The target is the bacterial ribonuclease VapC.

Target sequence: MDPLILLDTSVLVDLLRGHEGCRTALDRAYDEGEQLAAATLTKVELLRGMRSPEKAAVRGLLDALLLVPLDDAVAERAGAYARRYRASHRGVDVPDFVIAATAAHLDAPLWTRNVRHFPMFEGLTAPY

Starting binder sequence: MTFVEFIFFALKKEYEELEEEIAKKGDEYLEELRELKVALRIFYSIMNGINGDDDDDDDFDFF

Computed backbone of the complex, before any changes:
């Protein structure tokens, strides 16, 4: 079973915008046999934020990832995170809780540039 | 093969297949072909560490 890494929107946008550290980190993880994954909510965020000429690039990137759905188990966990962290972490919202719940459900490390959005993961640092 | 190379060659295959279909069936897929050209330029630049401000994007030929 290939180990999984869950990538959030911040990492995928960095890649599309040509961030060298991001490219190097992703290429290295891939070469080492890591399976790269993203939540289907991240697909929503990319499709909402992309510019019209970027459509095929976004699709090509997403087609190369394991897309993980927001099912009942993930939703339950995301709700629990929301109840626990929403009041104390006002900048963190439902999409972040869904991403966190997806990573936890998969038992996969989360790659994000927005470390402060994930208080449920102590010691989380950016991958690049 | 790197992750970005994997993406690039998958899109290149799509581009080549679509280009062949346009030649056979007319130009109903021209907008999709244009979008694939943009995607190929993006990932080519990422693969090679090149700034994405290349001004020759209308006739960008990766092949």
């Amino acid at each position: 079973m290939d180990p999984l890494i869950l990538l959030d929107t911040s990492v995928l946008v960095d890649l599309l915008r040509g961030h060298e550290g991001c490219r190097t980190a992703l290429d290295r993880a891939y070469d080492e046999g890591e399976q790269l994954a993203a939540a289907t909510l991240t697909k929503v965020e990319l499709l909402r934020g992309m510019r019209s000429p970027e459509k095929a690039a976004v699709r090509g990137l997403l087609d190369a990832l394991l897309l993980v759905p927001l099912d009942d188990a993930v939703a339950e966990r995301a709700g629990a995170y929301a109840r626990r962290y929403r009041a104390s972490h006002r900048g963190v919202d439902v999409p972040d809780f869904v991403i966190a719940a997806t990573a936890a459900h998969l038992d996969a490390p989360l790659w994000t540039r927005n470390v402060r959005h994930f208080p449920m993961f102590e010691g989380l640092t950016a991958p690049y | 093969m790197t992750f970005v190379e994997f993406i690039f060659f998958a899109l290149k295959k799509e581009y080549e297949e679509l280009e062949e279909e346009i030649a056979k069936k007319g130009d109903e897929y021209l907008e999709e072909l244009r979008e694939l050209k943009v995607a190929l330029r993006i990932f080519y630049s990422i693969m090679n560490g090149i700034n994405g401000d290349d001004d020759d994007d209308d006739d960008f030929d990766f092949f």

All structures and effects described here come from computation, not from experiment.

The first design combines Val4Arg + Phe6Trp + Phe43Leu. In the starting binder, Val4 makes a backbone hydrogen bond to the target's Asp27, Phe6 rests against its Tyr30 and Ala64, and Phe43, in the second helix, lies on its Leu16 and Ala57. In this variant, the binder's predicted hold on the target is far weaker, and the starting sequence remains the incumbent. No reliable bound arrangement emerges. Arginine brings a charge close to the interface, tryptophan needs more room, and leucine covers less surface than a phenyl ring, so any of them could be responsible.

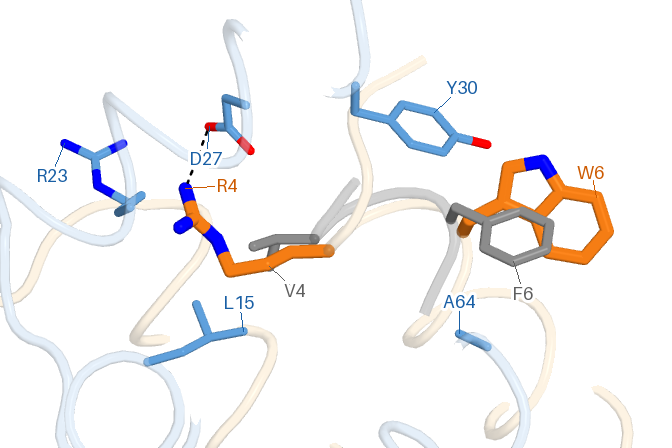
Val4Arg and Phe6Trp are shown near the target's Arg23, Asp27, Tyr30 and Ala64, with old side chains in gray, new ones in orange and target residues in blue. The close-ups each come from a single predicted structure, whose polar contacts are dashed; the discussion ignores those that don't recur across predictions.

The next design carries Leu11Gln + Glu14Ala + Ala39Gly. The binder's Leu11 sits over Gly60 of the target, Glu14 forms a salt bridge with Arg59, and Ala39 fits against Ala56 and Ala57. For this variant, we would expect binding to be much weaker than the incumbent's, and it is set aside. The model cannot place the binder with confidence. The target's glycine and alanines form a flat helical surface that presumably relies on the binder for close nonpolar packing. A polar glutamine and a helix-loosening glycine may suit it poorly, although their effects cannot be separated from the removal of the glutamate.

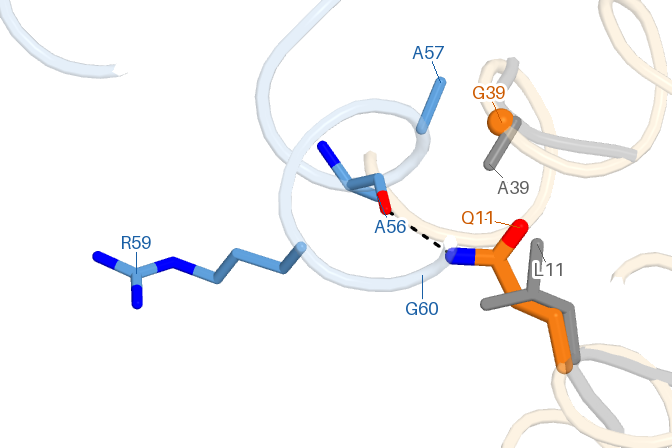
Leu11Gln and Ala39Gly are shown with the target's Ala56, Ala57, Arg59 and Gly60.

Glu31Val changes a residue of the binder's second helix that has no persistent contact with the target. In comparison to the incumbent, the binder carrying it shows essentially no change in predicted affinity, and glutamate is retained. Valine does not engage the target either, which probably explains why the charge can be removed with so little consequence.

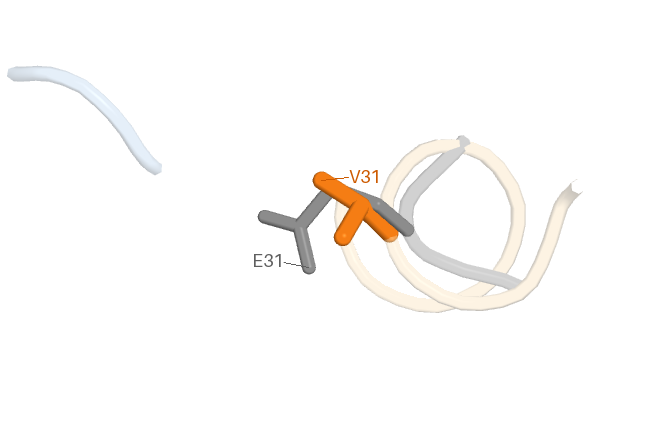
Glu31Val is shown, with no target residue near enough to draw.

Phe3Val + Leu11Ile + Val38Ile exchanges three hydrophobic residues. The binder's Phe3 nestles among the target's Leu15, Tyr30, Leu36, Leu61, Ala64 and Leu65, while its backbone hydrogen-bonds to Asp27. Leu11 covers the target's Gly60, and Val38 meets Pro53. The modelled hold of this variant is far weaker, so the incumbent stands. The complex has no dependable geometry from which to read contacts. A plausible cause is that valine is too short to fill the hydrophobic pocket occupied by Phe3, but the altered shapes at positions 11 and 38 may also contribute.

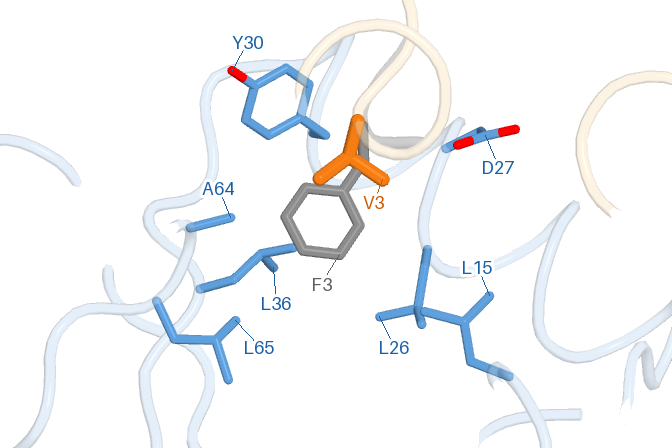
Phe3Val is shown among target residues including Leu15, Tyr30, Leu36, Ala64 and Leu65.

Glu14Phe replaces the first-helix glutamate that pairs with the target's Arg59. We would expect this variant to bind more weakly than the incumbent, and the change is dropped. Phenylalanine finds no stable partner on the target. The salt bridge is gone, but the cost could equally come from leaving a large hydrophobic ring unpacked at a charged edge of the interface.

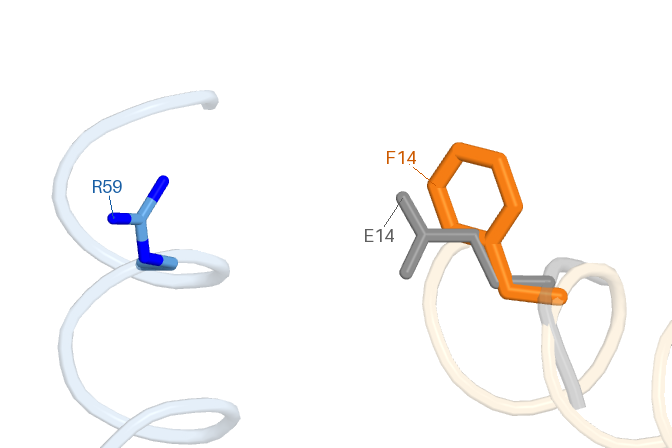
Glu14Phe is shown beside the target's Arg59.

Glu21Ile + Leu30Lys + Asp61Ser alters the first helix, the second helix and the C-terminal tail, all at positions without steady target contacts. Relative to the incumbent, this binder shows a gain in predicted affinity, and it becomes the new incumbent with all three changes. Ile21 and Lys30 stay clear of the target, whereas Ser61 makes a backbone hydrogen bond to its Glu54. Further along the tail, Phe62 now lies against the target's Leu16 and Glu54, and Phe63 against its Val13. Removing a negative charge may let the acidic tail approach Glu54, though the benefit could also arise within the binder's helices.

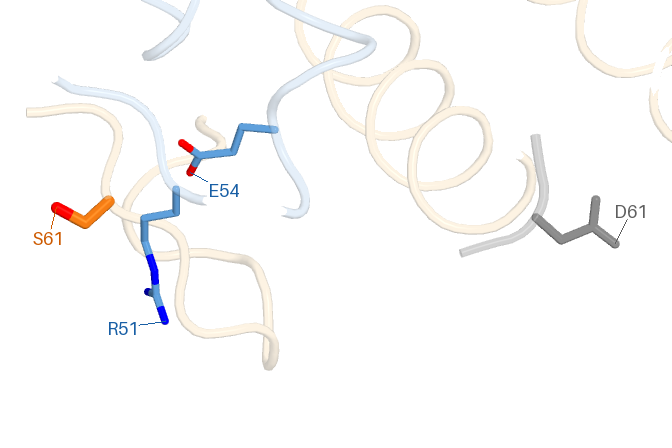
Asp61Ser is shown near the target's Arg51 and Glu54, with the previous binder superimposed on the new pose.

The following design is Ile21Tyr + Glu35Gln + Phe62Asn. In the incumbent, Ile21 is away from the interface, Glu35 leans on the target's Lys55, and Phe62 touches its Leu16 and Glu54. In this variant, the predicted hold is weaker, and none of the changes is kept. Tyr21 and Asn62 have no lasting contacts, and Gln35 only grazes the target's Ser52, Pro53, Lys55 and Ala56. The binder's Phe63 also leaves the target's Val13 and Leu46, while Glu14 is no longer near the like-charged Asp63 of the target. Release of the tail might matter, but the contacts do not identify the cause.

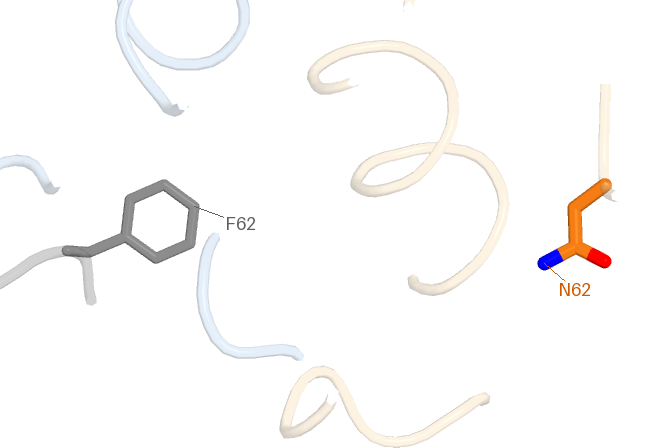
Phe62Asn is shown with the previous binder superimposed on the new pose and no target residue within drawing range.

Ile46Thr concerns a second-helix residue that packs against the target's Leu15, Leu16 and Arg23 and makes a backbone hydrogen bond to Arg23. Binding is expected to be weaker than the incumbent's, so isoleucine stays. Threonine preserves both interactions with Arg23 but no longer reaches either leucine. The binder's Ile42 moves onto Leu16, while Ile7 loses the target's Gly60 and Phe62 loses Leu16 and Glu54. Because this change is made alone, it offers fairly direct evidence that the leucine patch prefers a larger, nonpolar side chain.

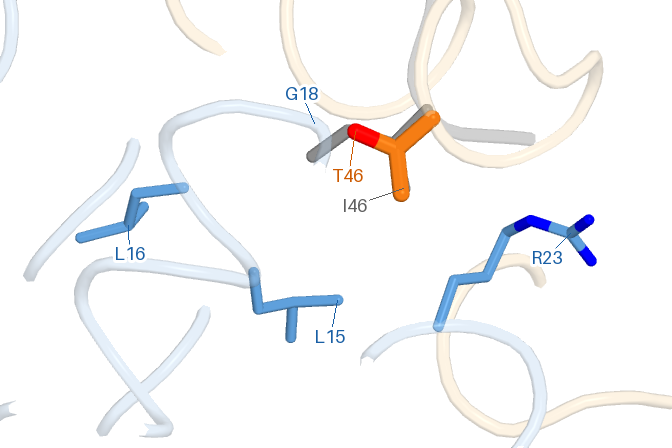
Ile46Thr is shown with the target's Leu15, Leu16, Gly18 and Arg23.

In Glu14Lys + Phe60Asp + Ser61Asp, the residues replaced are Glu14, which pairs with the target's Arg59 but also lies near its Asp63; Phe60, which brushes Arg51 and Glu54; and Ser61, which hydrogen-bonds to Glu54. Compared with the incumbent, the binder shows about the same computed affinity and is not adopted. None of the new residues holds a contact, Phe62 again leaves the target's Leu16 and Glu54, and Ile7 leaves its Gly60. Unless opposing effects cancel, neither the salt bridge nor these tail contacts are essential. Tolerance of lysine also suggests that the trouble with Phe14 lay more in its hydrophobic ring than in the missing negative charge.

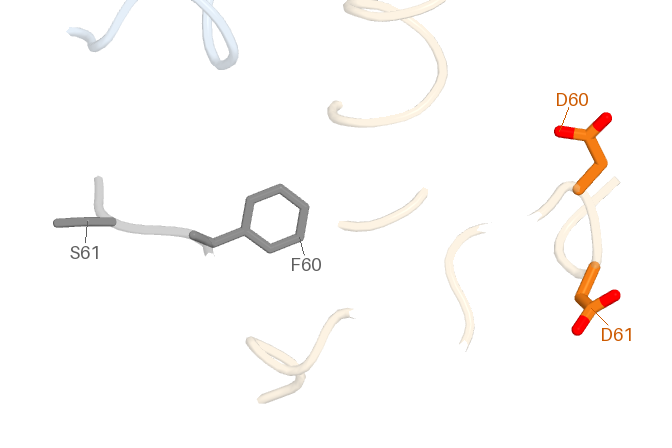
Ser61Asp and Phe60Asp are shown with the previous binder superimposed on the new pose and no target residue close enough to include.

Lys37Arg swaps one basic residue for another at a second-helix position that does not engage the target. The variant's modelled hold is effectively unchanged, and the incumbent keeps its lysine. Arginine likewise makes no steady contact. In the tail, Phe62 parts from the target's Glu54 and Phe63 from its Val13 and Leu46, a further hint that these contacts are loose and contribute little.

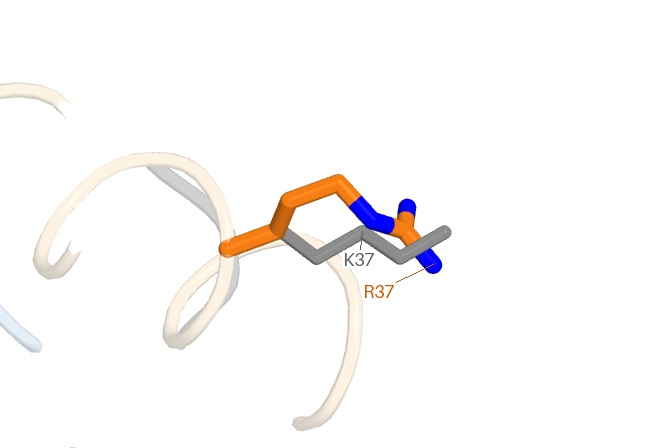
Lys37Arg is shown without target residues, as none lies nearby.

Phe6Lys + Glu19Lys + Ile50Thr includes one interface position, Phe6, which in the incumbent rests on the target's Ala64. Glu19 in the first helix and Ile50 in the third have no regular partner on the target. For this variant, we would expect stronger binding than the incumbent's, and all three changes are carried forward. Lys6 packs against the target's Tyr30, while Lys19 and Thr50 remain out of contact. Phe62 and Phe63 give up their contacts with the target's Leu16, Glu54 and Val13. Lysine may suit the pocket's rim because its aliphatic stem can lie along an aromatic ring with its charge in solvent. The design also makes a very acidic binder less negative and less hydrophobic, so no single change can be credited.

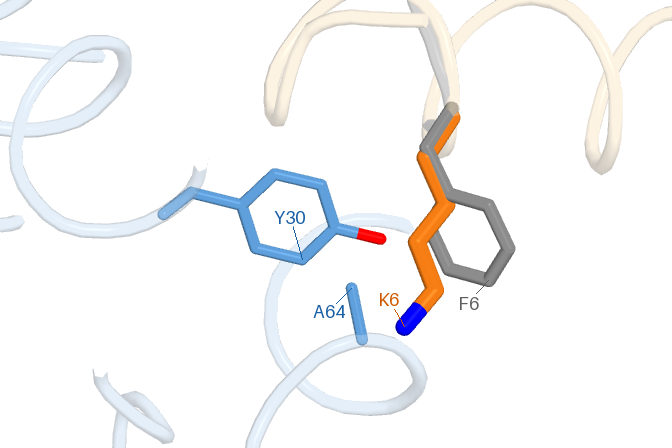
Phe6Lys is shown next to the target's Tyr30 and Ala64.

Glu28Gly falls in the loop between the binder's first two helices, where the glutamate makes no sustained contact with the target. Against the incumbent, the binder carrying it shows a gain in predicted affinity and takes its place. Glycine does not touch the target either, but the binder's Val4 now packs against the target's Arg23. The effect is presumably indirect. Glycine can adopt backbone angles that are unfavorable for other residues, which may ease the turn and help the helices settle onto the target.

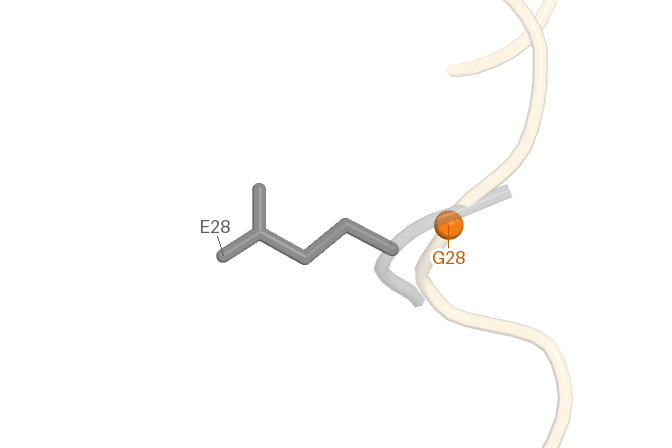
Glu28Gly is shown, with the target too distant for any of its residues to appear.

Glu35Gln + Lys37Arg + Asp56Ser changes Glu35, which lies against the target's Lys55, together with Lys37 and the tail residue Asp56, neither of which has a steady contact. The predicted hold of this variant is about the same, and the incumbent is retained. Gln35 keeps the contact with Lys55 and adds one with Pro53, while Arg37 and Ser56 stay off the target. Glutamine is close to glutamate in size, which is probably enough to maintain the packing.

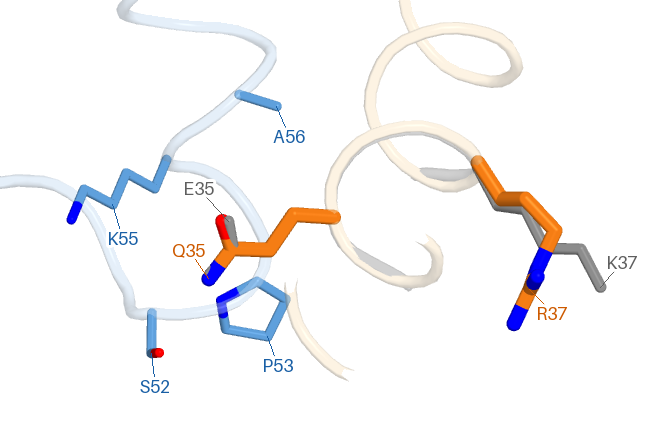
Glu35Gln and Lys37Arg are shown with the target's Ser52, Pro53, Lys55 and Ala56.

Glu35Gln is then made alone, neutralizing the side chain that rests on the target's Lys55. We would expect binding on par with the incumbent's, and glutamate stays. Glutamine still packs on Lys55 and forms a hydrogen bond to the backbone of the target's Ser52, while the binder's Val4 loses its contact with Arg23. A negative charge thus seems unnecessary at position 35, despite the neighboring lysine.

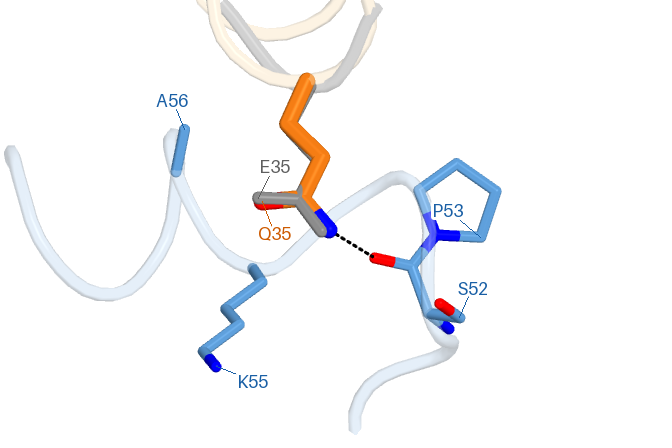
Glu35Gln is shown facing the target's Ser52, Pro53, Lys55 and Ala56.

Glu35Gln + Thr50Glu + Phe62Asp pairs the same change beside the target's Lys55 with two acidic residues at positions that are out of contact in the incumbent. In comparison, this binder shows no appreciable change in computed affinity and is not taken forward. Gln35 hydrogen-bonds to the backbone of the target's Ser52, Lys55 and Ala56 and packs against Pro53. Glu50 and Asp62 find no partners, and the binder's Leu36 loses the target's Ala56. The added hydrogen bonds may merely replace bonds to water, which would explain why they bring no evident advantage.

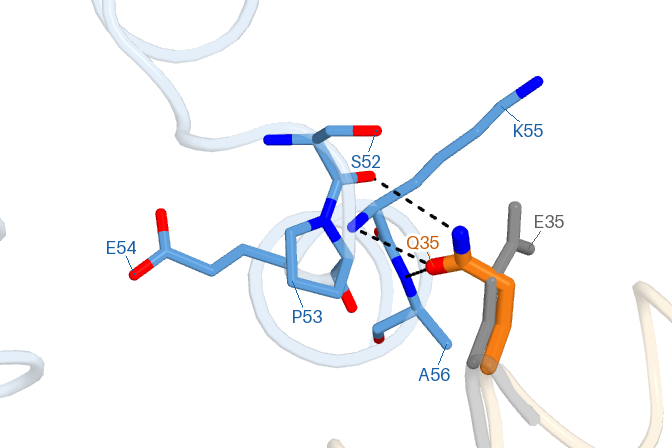
Glu35Gln is shown alongside the target segment from Ser52 to Ala56.

Ala39Val + Phe43Leu + Ile46Leu reshapes the binding face of the second helix. Ala39 sits against the target's Ala56 and Ala57, Phe43 against Leu16 and Ala57, and Ile46 against Leu15, Leu16 and Arg23, with a backbone hydrogen bond to that arginine. In this variant, the modelled hold is far weaker, and the incumbent is unchanged. No credible docked structure is obtained. Since all the replacements are nonpolar, shape is the likely problem: valine may crowd the target's alanines, and the leucines may fit less closely than the residues they replace.

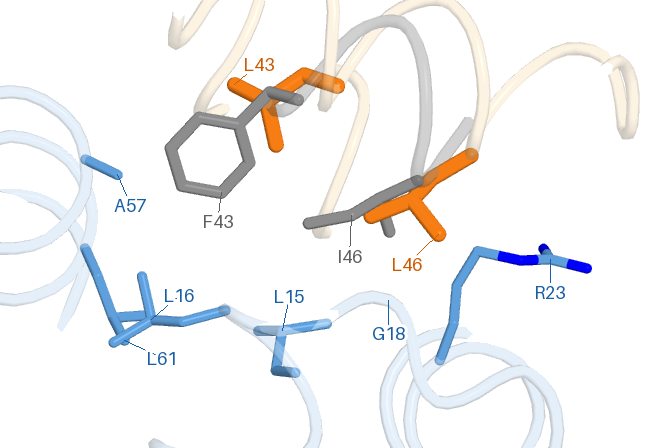
Ile46Leu and Phe43Leu are shown near the target's Leu15, Leu16, Arg23, Ala57 and Leu61.

Ile7Val + Leu11His + Phe43Leu involves both main helices. Ile7 contacts the target's Gly60, Leu61 and Ala64, Leu11 covers its Gly60, and Phe43 lies on its Leu16 and Ala57. We would expect much weaker binding than the incumbent's, and the design is discarded. Its position on the target is too uncertain to assign contacts. Shortening the side chains at positions 7 and 43 could leave gaps, and histidine brings polarity to a nonpolar surface. Every design that contains Phe43Leu or alters Leu11 fares very poorly, although neither position is ever changed alone.

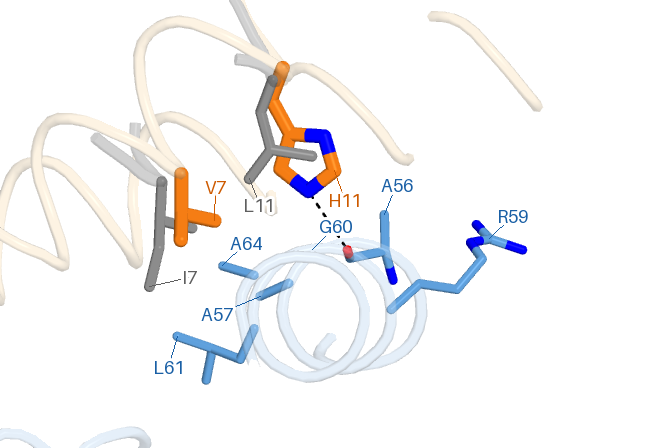
Ile7Val and Leu11His are shown with target residues including Ala57, Gly60, Leu61 and Ala64.

The best design overall is the incumbent established by Glu28Gly, which carries Phe6Lys + Glu19Lys + Glu21Ile + Glu28Gly + Leu30Lys + Ile50Thr + Asp61Ser. It is predicted to bind far more strongly than the starting binder, and its interface is modelled with confidence.

Final binder sequence: MTFVEKIFFALKKEYEELKEIIAKKGDGYKEELRELKVALRIFYSIMNGTNGDDDDDDDFSFF

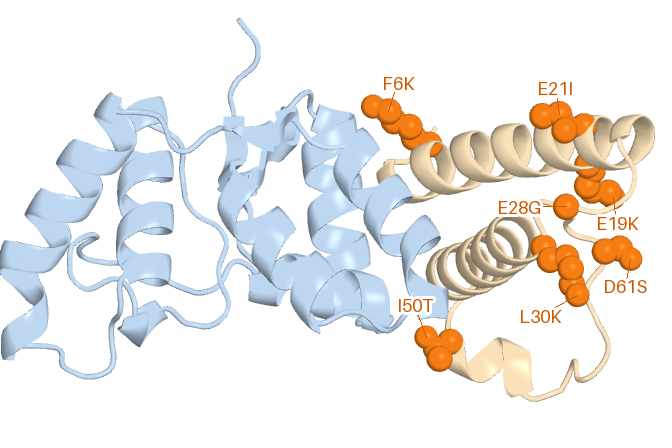
The whole final complex is shown with the target in pale blue, the binder in pale orange and the side chains that differ from the start as orange spheres.

Taken together, the predictions favor a binder that presents a closely fitted hydrophobic face on two helices. On the first, they favor a large aromatic residue at position 3 for the pocket around the target's Tyr30, Leu36, Leu61 and Leu65, backbone hydrogen bonds from positions 3 and 4 to Asp27, and Ile7 and Leu11 over the surface around Gly60. On the second, they favor Val38 against the target's Pro53, a small Ala39 against Ala56 and Ala57, and Phe43 and Ile46 over the patch formed by Leu15 and Leu16. Within this core, only position 46 is examined alone, so the other preferences are inferred from combined changes and contacts.

At the rim, the predictions accommodate polar side chains: lysine at position 6 beside the target's Tyr30, glutamate or glutamine at 35, and glutamate or, apparently, lysine at 14. They also favor glycine at position 28, in the loop joining the helices, and indeed most of the retained changes lie outside the final interface. They argue against shrinking, reshaping or adding polarity to the core, against phenylalanine at position 14, and against relying on the shifting contacts of the tail.